The starting design is a 63-residue minibinder with three helices, modelled against a DUF6457 domain-containing protein from Corynebacterium. Its first helix lies among the target's helices and supplies most of the interface, with polar contacts near its beginning and largely hydrophobic ones further along. The rest of the binder adds scattered contacts.

Target sequence: MAREESLQSTHAWLAALAEEFGISPALVRELVGDILKLTADVAHNGPSRPAAPTTAFLVGLAAGQADLPQDETAQAEKVRALIARTGELLKRYDTGGADEQD

Starting binder sequence: NNMSEEIEILTAALISFIAGYIYAKSKSKKTRKIARKVFAKQLAKFLPDEEAKKVLKLVSKLN

All structures and binding outcomes here are computer predictions, not measurements. Each variant is compared with the parent, the best design so far, and its mutations carry forward only if it becomes the new parent.

Problem: Would swapping the parent for the E8M variant improve predicted binding?

Solution: No, it is a lateral change. Neither glutamate nor methionine at this first-helix position keeps in contact with the target. Elsewhere, binder L43 picks up target P50, to no evident benefit.

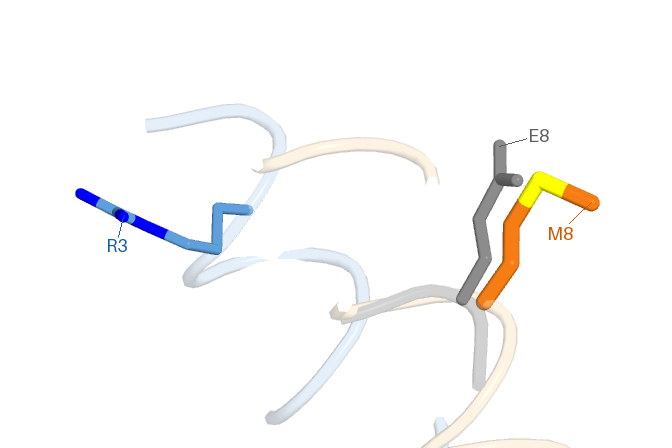
E8M is shown with target R3, with the old side chain in gray, the new one in orange and the target residue in blue. Throughout, dashed lines are the polar contacts of just the one model drawn; the description keeps to bonds found in a majority of the models.

Problem: How does E6D affect the computed favourability of binding?

Solution: It is essentially unaffected. Binder E6 hydrogen-bonds to target H44, whereas the shorter aspartate only grazes it, suggesting that this bond contributes little.

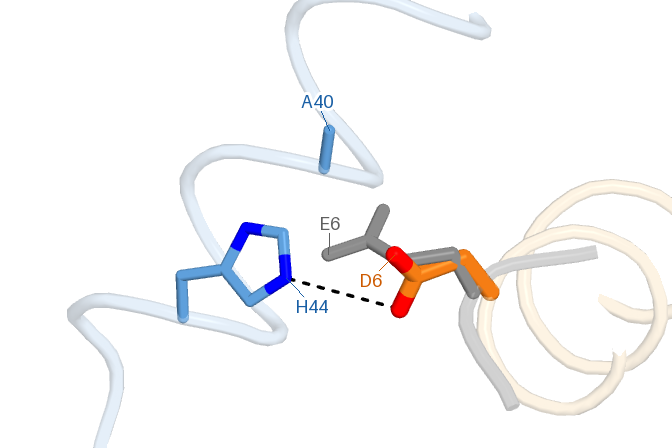
E6D is shown with target A40 and H44.

Problem: Is predicted binding enhanced by G20F together with F46W?

Solution: No, it is greatly diminished. In the parent, first-helix G20 lightly touches target F57, G60 and L61, while second-helix F46 rests on target P50 and P53. The variant cannot be placed reliably on the target. A ring may not fit where glycine sat, but either mutation could be responsible.

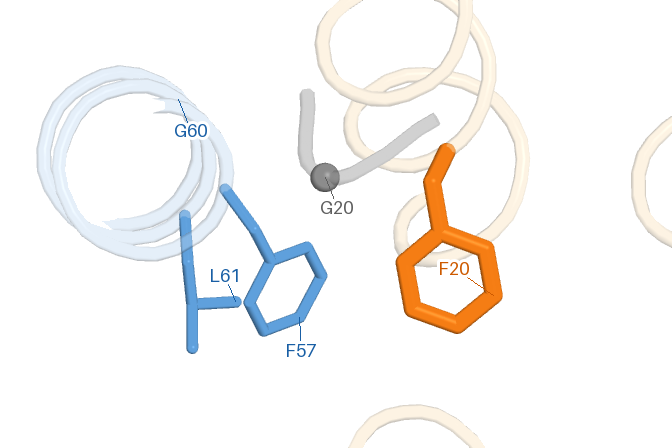
G20F is shown with target F57, G60 and L61.

Problem: Could G20H with Y23I boost the binder's expected affinity?

Solution: No, the pair likely reduces it sharply. Binder Y23 lies against target F57 and L61, the same patch that binder G20 approaches, and with both replaced no dependable binding arrangement emerges. Crowding at position 20 would explain this variant and the previous one, though neither isolates it.

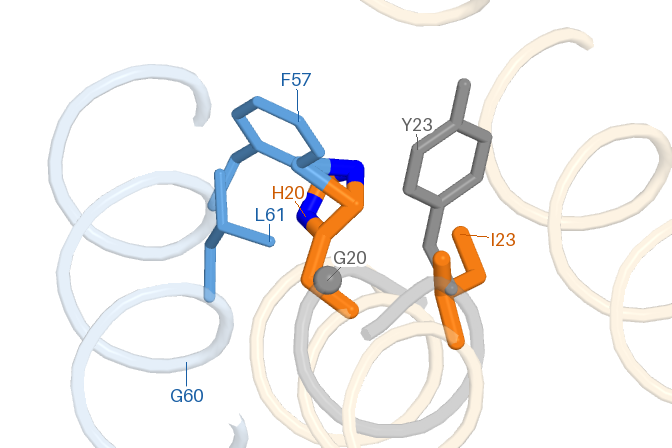
G20H and Y23I are shown with target F57, G60 and L61.

Problem: How does L10F look for binding?

Solution: Unremarkable, with predicted binding unchanged. Leucine and phenylalanine both reach from the first helix to target L36, T39 and A40. This patch seems to accept a larger hydrophobic group without rewarding it.

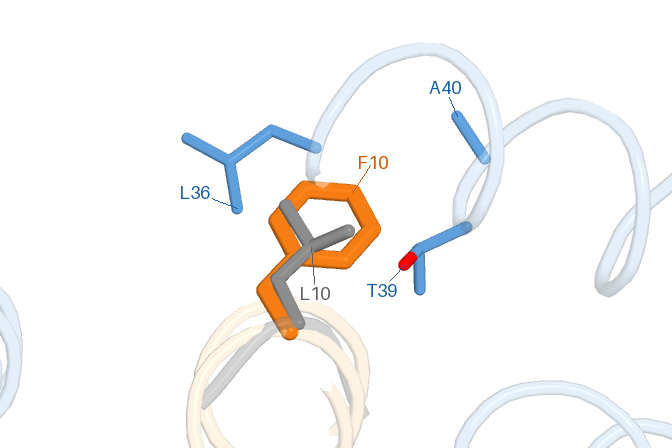
L10F is shown with target L36, T39 and A40.

Problem: Would the T11I variant be a step up from the parent?

Solution: No, it is predicted to be a sideways move. Isoleucine, branched like threonine but without the hydroxyl, keeps the first helix in contact with target T10. Elsewhere, binder L43 gains target P50 while binder V59 loses target F57.

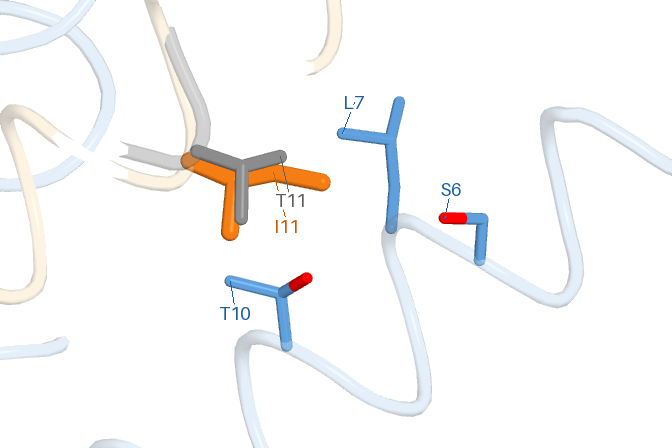
T11I is shown with target S6, L7 and T10.

Problem: What does I18T do to the modelled favourability of binding?

Solution: It stays about the same. Binder I18 sits against target L14 and L17, and the smaller, more polar threonine meets target W13 and L17. Binder Y23 and V59 lose target F57, while binder L43 gains target P50. The gains may offset the losses.

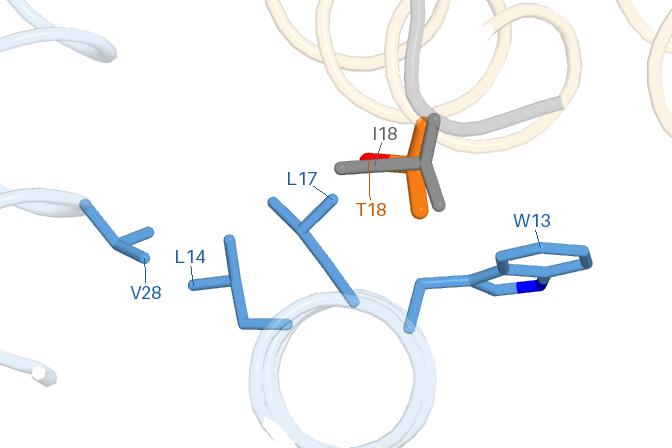
I18T is shown with target W13, L14, L17 and V28.

Problem: Does F39L enhance predicted binding?

Solution: No, it is essentially unaltered. On the second helix, binder F39 covers target T54 and F57, and leucine retains only F57. A smaller hydrophobic side chain appears sufficient here.

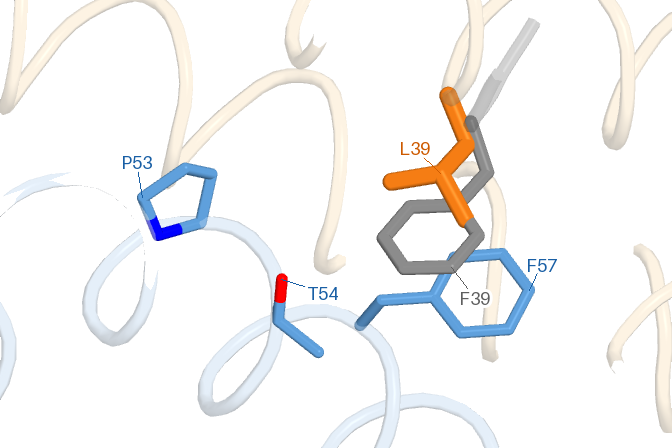
F39L is shown with target P53, T54 and F57.

Problem: Could Y21K raise the expected affinity?

Solution: No, it likely lowers it. Binder Y21 nestles against target I23, G60, A63 and G64, with a hydrogen bond between its backbone and that of G60. With lysine, the binder's placement becomes uncertain. A charge is plausibly unwelcome on so nonpolar a surface.

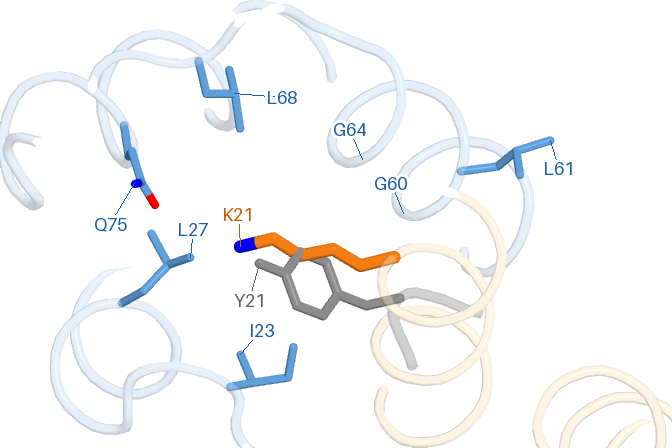
Y21K is shown with target residues including I23, G60 and G64.

Problem: What is the outlook for binding with S16N?

Solution: Neutral, with no real change predicted. Asparagine preserves the contacts of binder S16 with target P53 and F57 and adds a hydrogen bond to the P53 backbone. That bond may only repay the cost of stripping water from the amide.

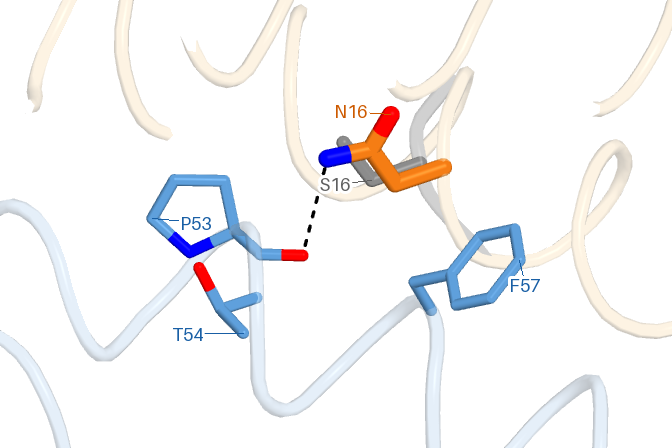
S16N is shown with target P53, T54 and F57.

Problem: Would replacing the parent with the V38I variant improve predicted binding?

Solution: Yes, it is an improvement, and this variant becomes the parent. Binder V38, on the second helix, has no consistent target contact, whereas isoleucine just reaches target L17. The extra carbon may extend the hydrophobic interface, although so light a touch is only a partial explanation.

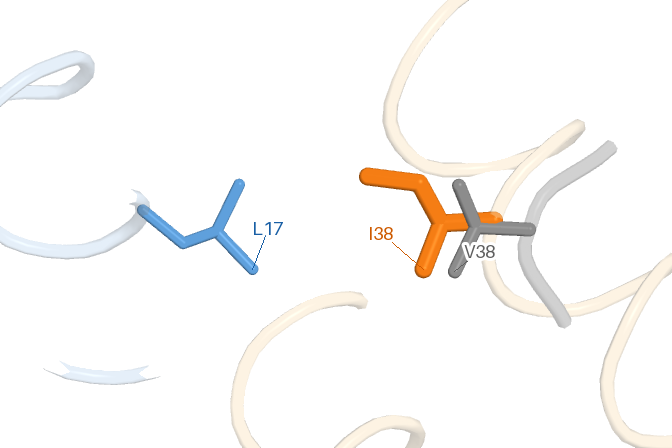
V38I is shown with target L17.

Problem: How do T11I and V55I together affect the computed favourability of binding?

Solution: It hardly moves. In this parent, binder T11 only brushes target T10, and isoleucine settles more fully against target S6 and T10. On the third helix, either residue at position 55 skims target T54. Added contact at position 11 brings no apparent gain.

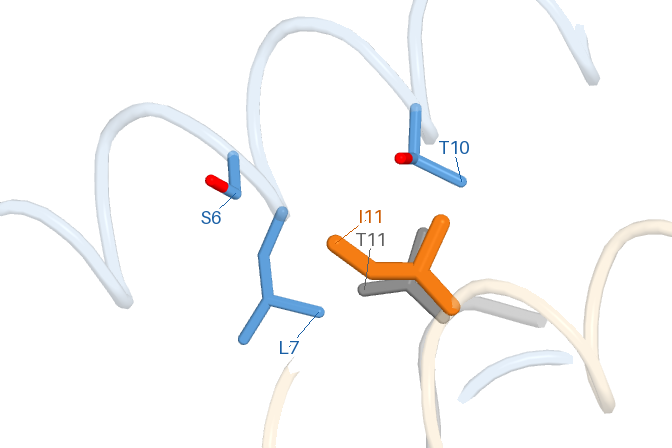
T11I is shown with target S6, L7 and T10.

Problem: Is modelled binding enhanced by combining L14W and F17T?

Solution: No, it is diminished. Midway along the first helix, binder L14 meets target L14, V32, I35 and L36, of which tryptophan keeps L14 and I35. Binder F17 spans target I35, A56, V59 and G60, of which threonine keeps only A56, hydrogen-bonding to its backbone. Elsewhere, binder I9 and L43 gain contacts while binder T31 and V59 lose them. Poorer central packing is the likely cause, but the mutations' shares cannot be separated.

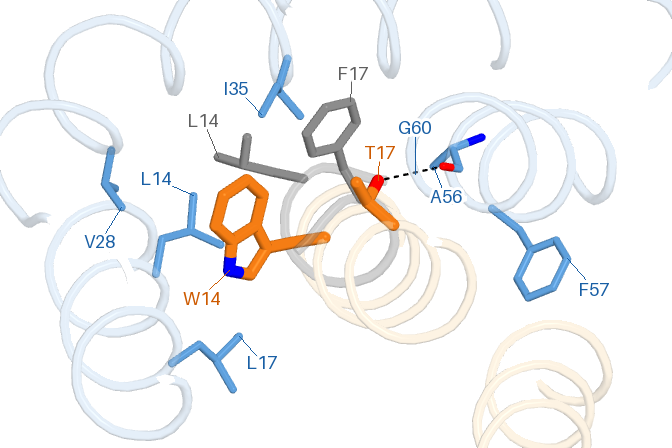
L14W and F17T are shown with target residues including L14, I35, A56 and G60.

Problem: Could F17I with F39Y boost the predicted affinity?

Solution: No, it likely stays level. Isoleucine at binder position 17 gives up target G60 but holds I35, A56 and V59. Tyrosine at binder position 39 keeps target T54 and F57 and adds a hydrogen bond to T54. Binder L43 gains target P50, and binder V59 loses target F57. Most hydrophobic contact survives, which may be why the pair is tolerated.

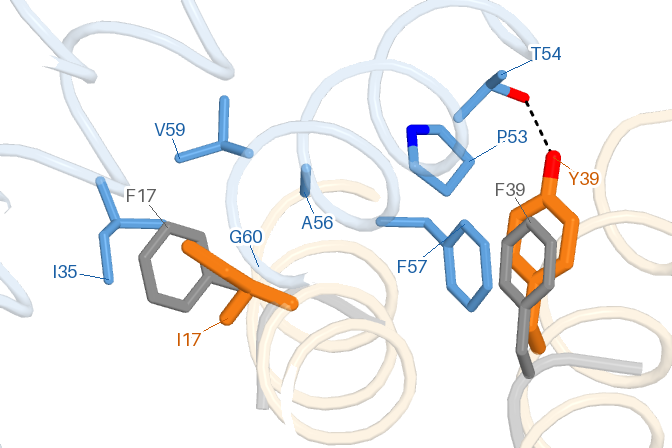
F17I and F39Y are shown with target residues including I35, T54, A56, F57 and V59.

Problem: How does binding fare with L14T?

Solution: Poorly: predicted binding deteriorates. Threonine still meets target L14 and I35 but loses V32 and L36, and binder Y23 loses target F57. Tryptophan gives up V32 and L36 too, so leucine's shape, as well as its hydrophobicity, seems to suit this pocket.

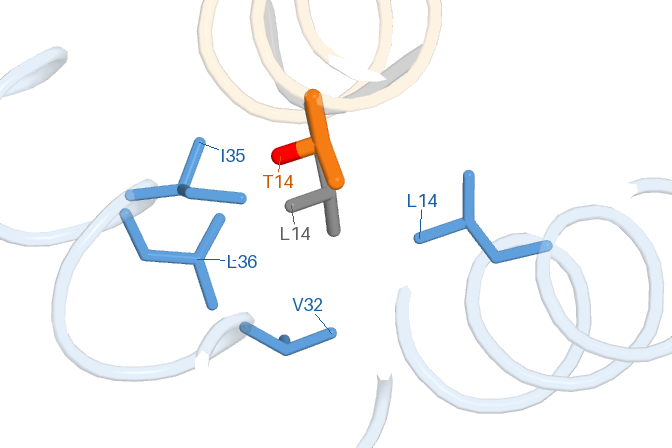
L14T is shown with target L14, V32, I35 and L36.

Problem: Would trading the parent for the N2K variant improve expected binding?

Solution: No, it is an even trade. At the beginning of the first helix, neither asparagine nor lysine makes a lasting target contact, so the added charge appears to have no partner.

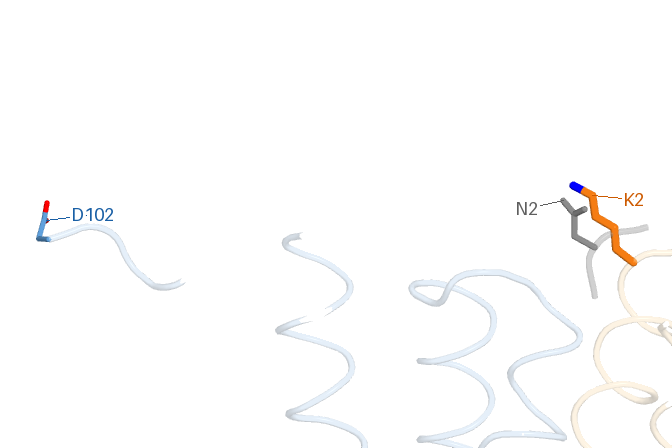
N2K is shown with target D102.

Problem: What happens to the computed favourability of binding with Y21M and A24G?

Solution: It goes up, and both mutations join V38I in the new parent. Methionine keeps tyrosine's contacts with target I23, G60 and A63 and the backbone bond to G60, but drops G64 and L68. Binder A24 presses on target L61, G64 and Q65, which glycine merely brushes. Meanwhile, binder G20 gains a backbone-to-backbone hydrogen bond with target L61, binder K25 bonds to the backbone of target G22, and binder F17 reaches target V79. Less bulk may let the first helix sit closer, though neither mutation can be credited alone.

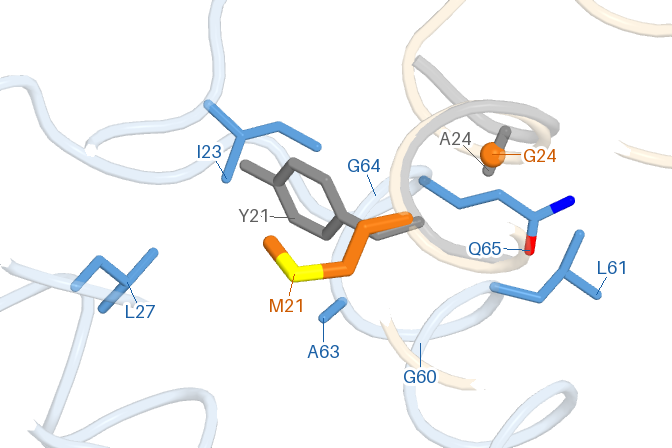
Y21M and A24G are shown with target residues including I23, G60, L61, A63 and G64.

Problem: Is predicted binding stronger in the V59Y variant?

Solution: No, it is much the same. Binder V59, on the third helix, leans on target F57, whereas tyrosine finds no regular partner. Binder I9 gains target A52 and P53, and binder L43 gains target P50, perhaps compensating.

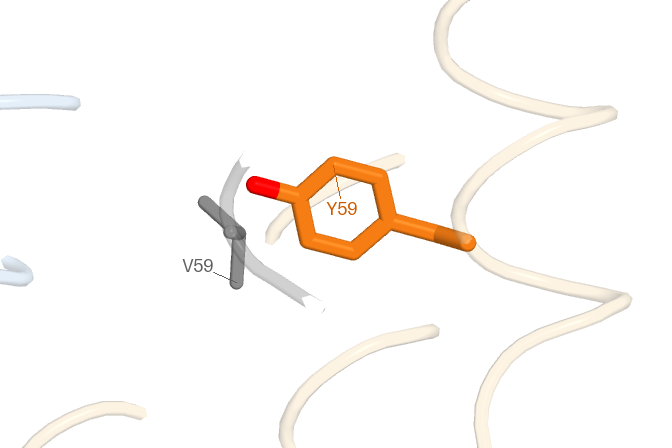
V59Y is shown with the old binder laid onto the new pose and no target residue near enough to draw.

Problem: Could A13G increase the expected affinity?

Solution: Yes, it likely does, and the variant becomes the parent. Binder A13 rests on target T39, while glycine lightly touches target I35, T39, P53 and A56. Binder I9 gains target A52 and P53, and binder F17 gains target I83, although binder I18 loses target L17 and binder K25 loses its bond to target G22. Glycine usually costs helix stability, but here removing a methyl group may allow a closer fit that outweighs the cost.

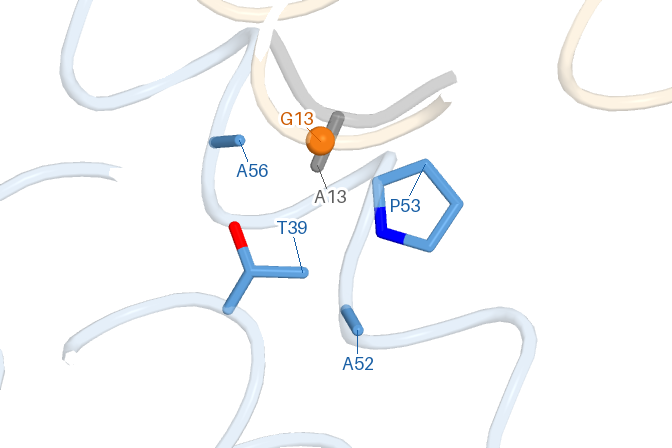
A13G is shown with target T39, A52, P53 and A56.

The best design overall carries A13G, Y21M, A24G and V38I. It is predicted to bind far better than the starting design, and its interface is modelled with confidence.

Final binder sequence: NNMSEEIEILTAGLISFIAGMIYGKSKSKKTRKIARKIFAKQLAKFLPDEEAKKVLKLVSKLN

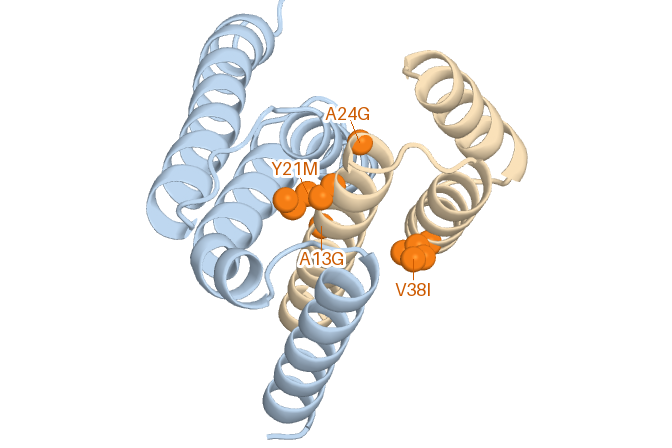
The whole final complex is shown with the target in pale blue, the binder in pale orange and the side chains that differ from the start as orange spheres.

For this target, the predictions favor a closely seated first helix with hydrophobic anchors. Binder position 14 does best with leucine, facing target L14, V32, I35 and L36. Position 17 suits phenylalanine against target I35, A56 and V59, with isoleucine tolerated in a paired change. Position 21 suits an uncharged, largely nonpolar side chain near target I23 and A63, with methionine favored when paired with glycine at 24. Between these anchors, the best design has glycine at 13 and 20. On the second helix, isoleucine is preferred to valine at 38, beside target L17, while binder positions 10 and 39 accept either leucine or phenylalanine.

The predictions argue against threonine at binder position 14 and lysine at 21. Less certainly, because the evidence comes from paired mutations, they also argue against bulk at 20, tryptophan at 14 and threonine at 17. Extra side-chain hydrogen bonds at 16 and 39 bring no evident gain, nor do changes at the noncontacting positions 2 and 8. What they favor is nonpolar side chains that fit the target's pockets, and very small residues where the helices pass closest.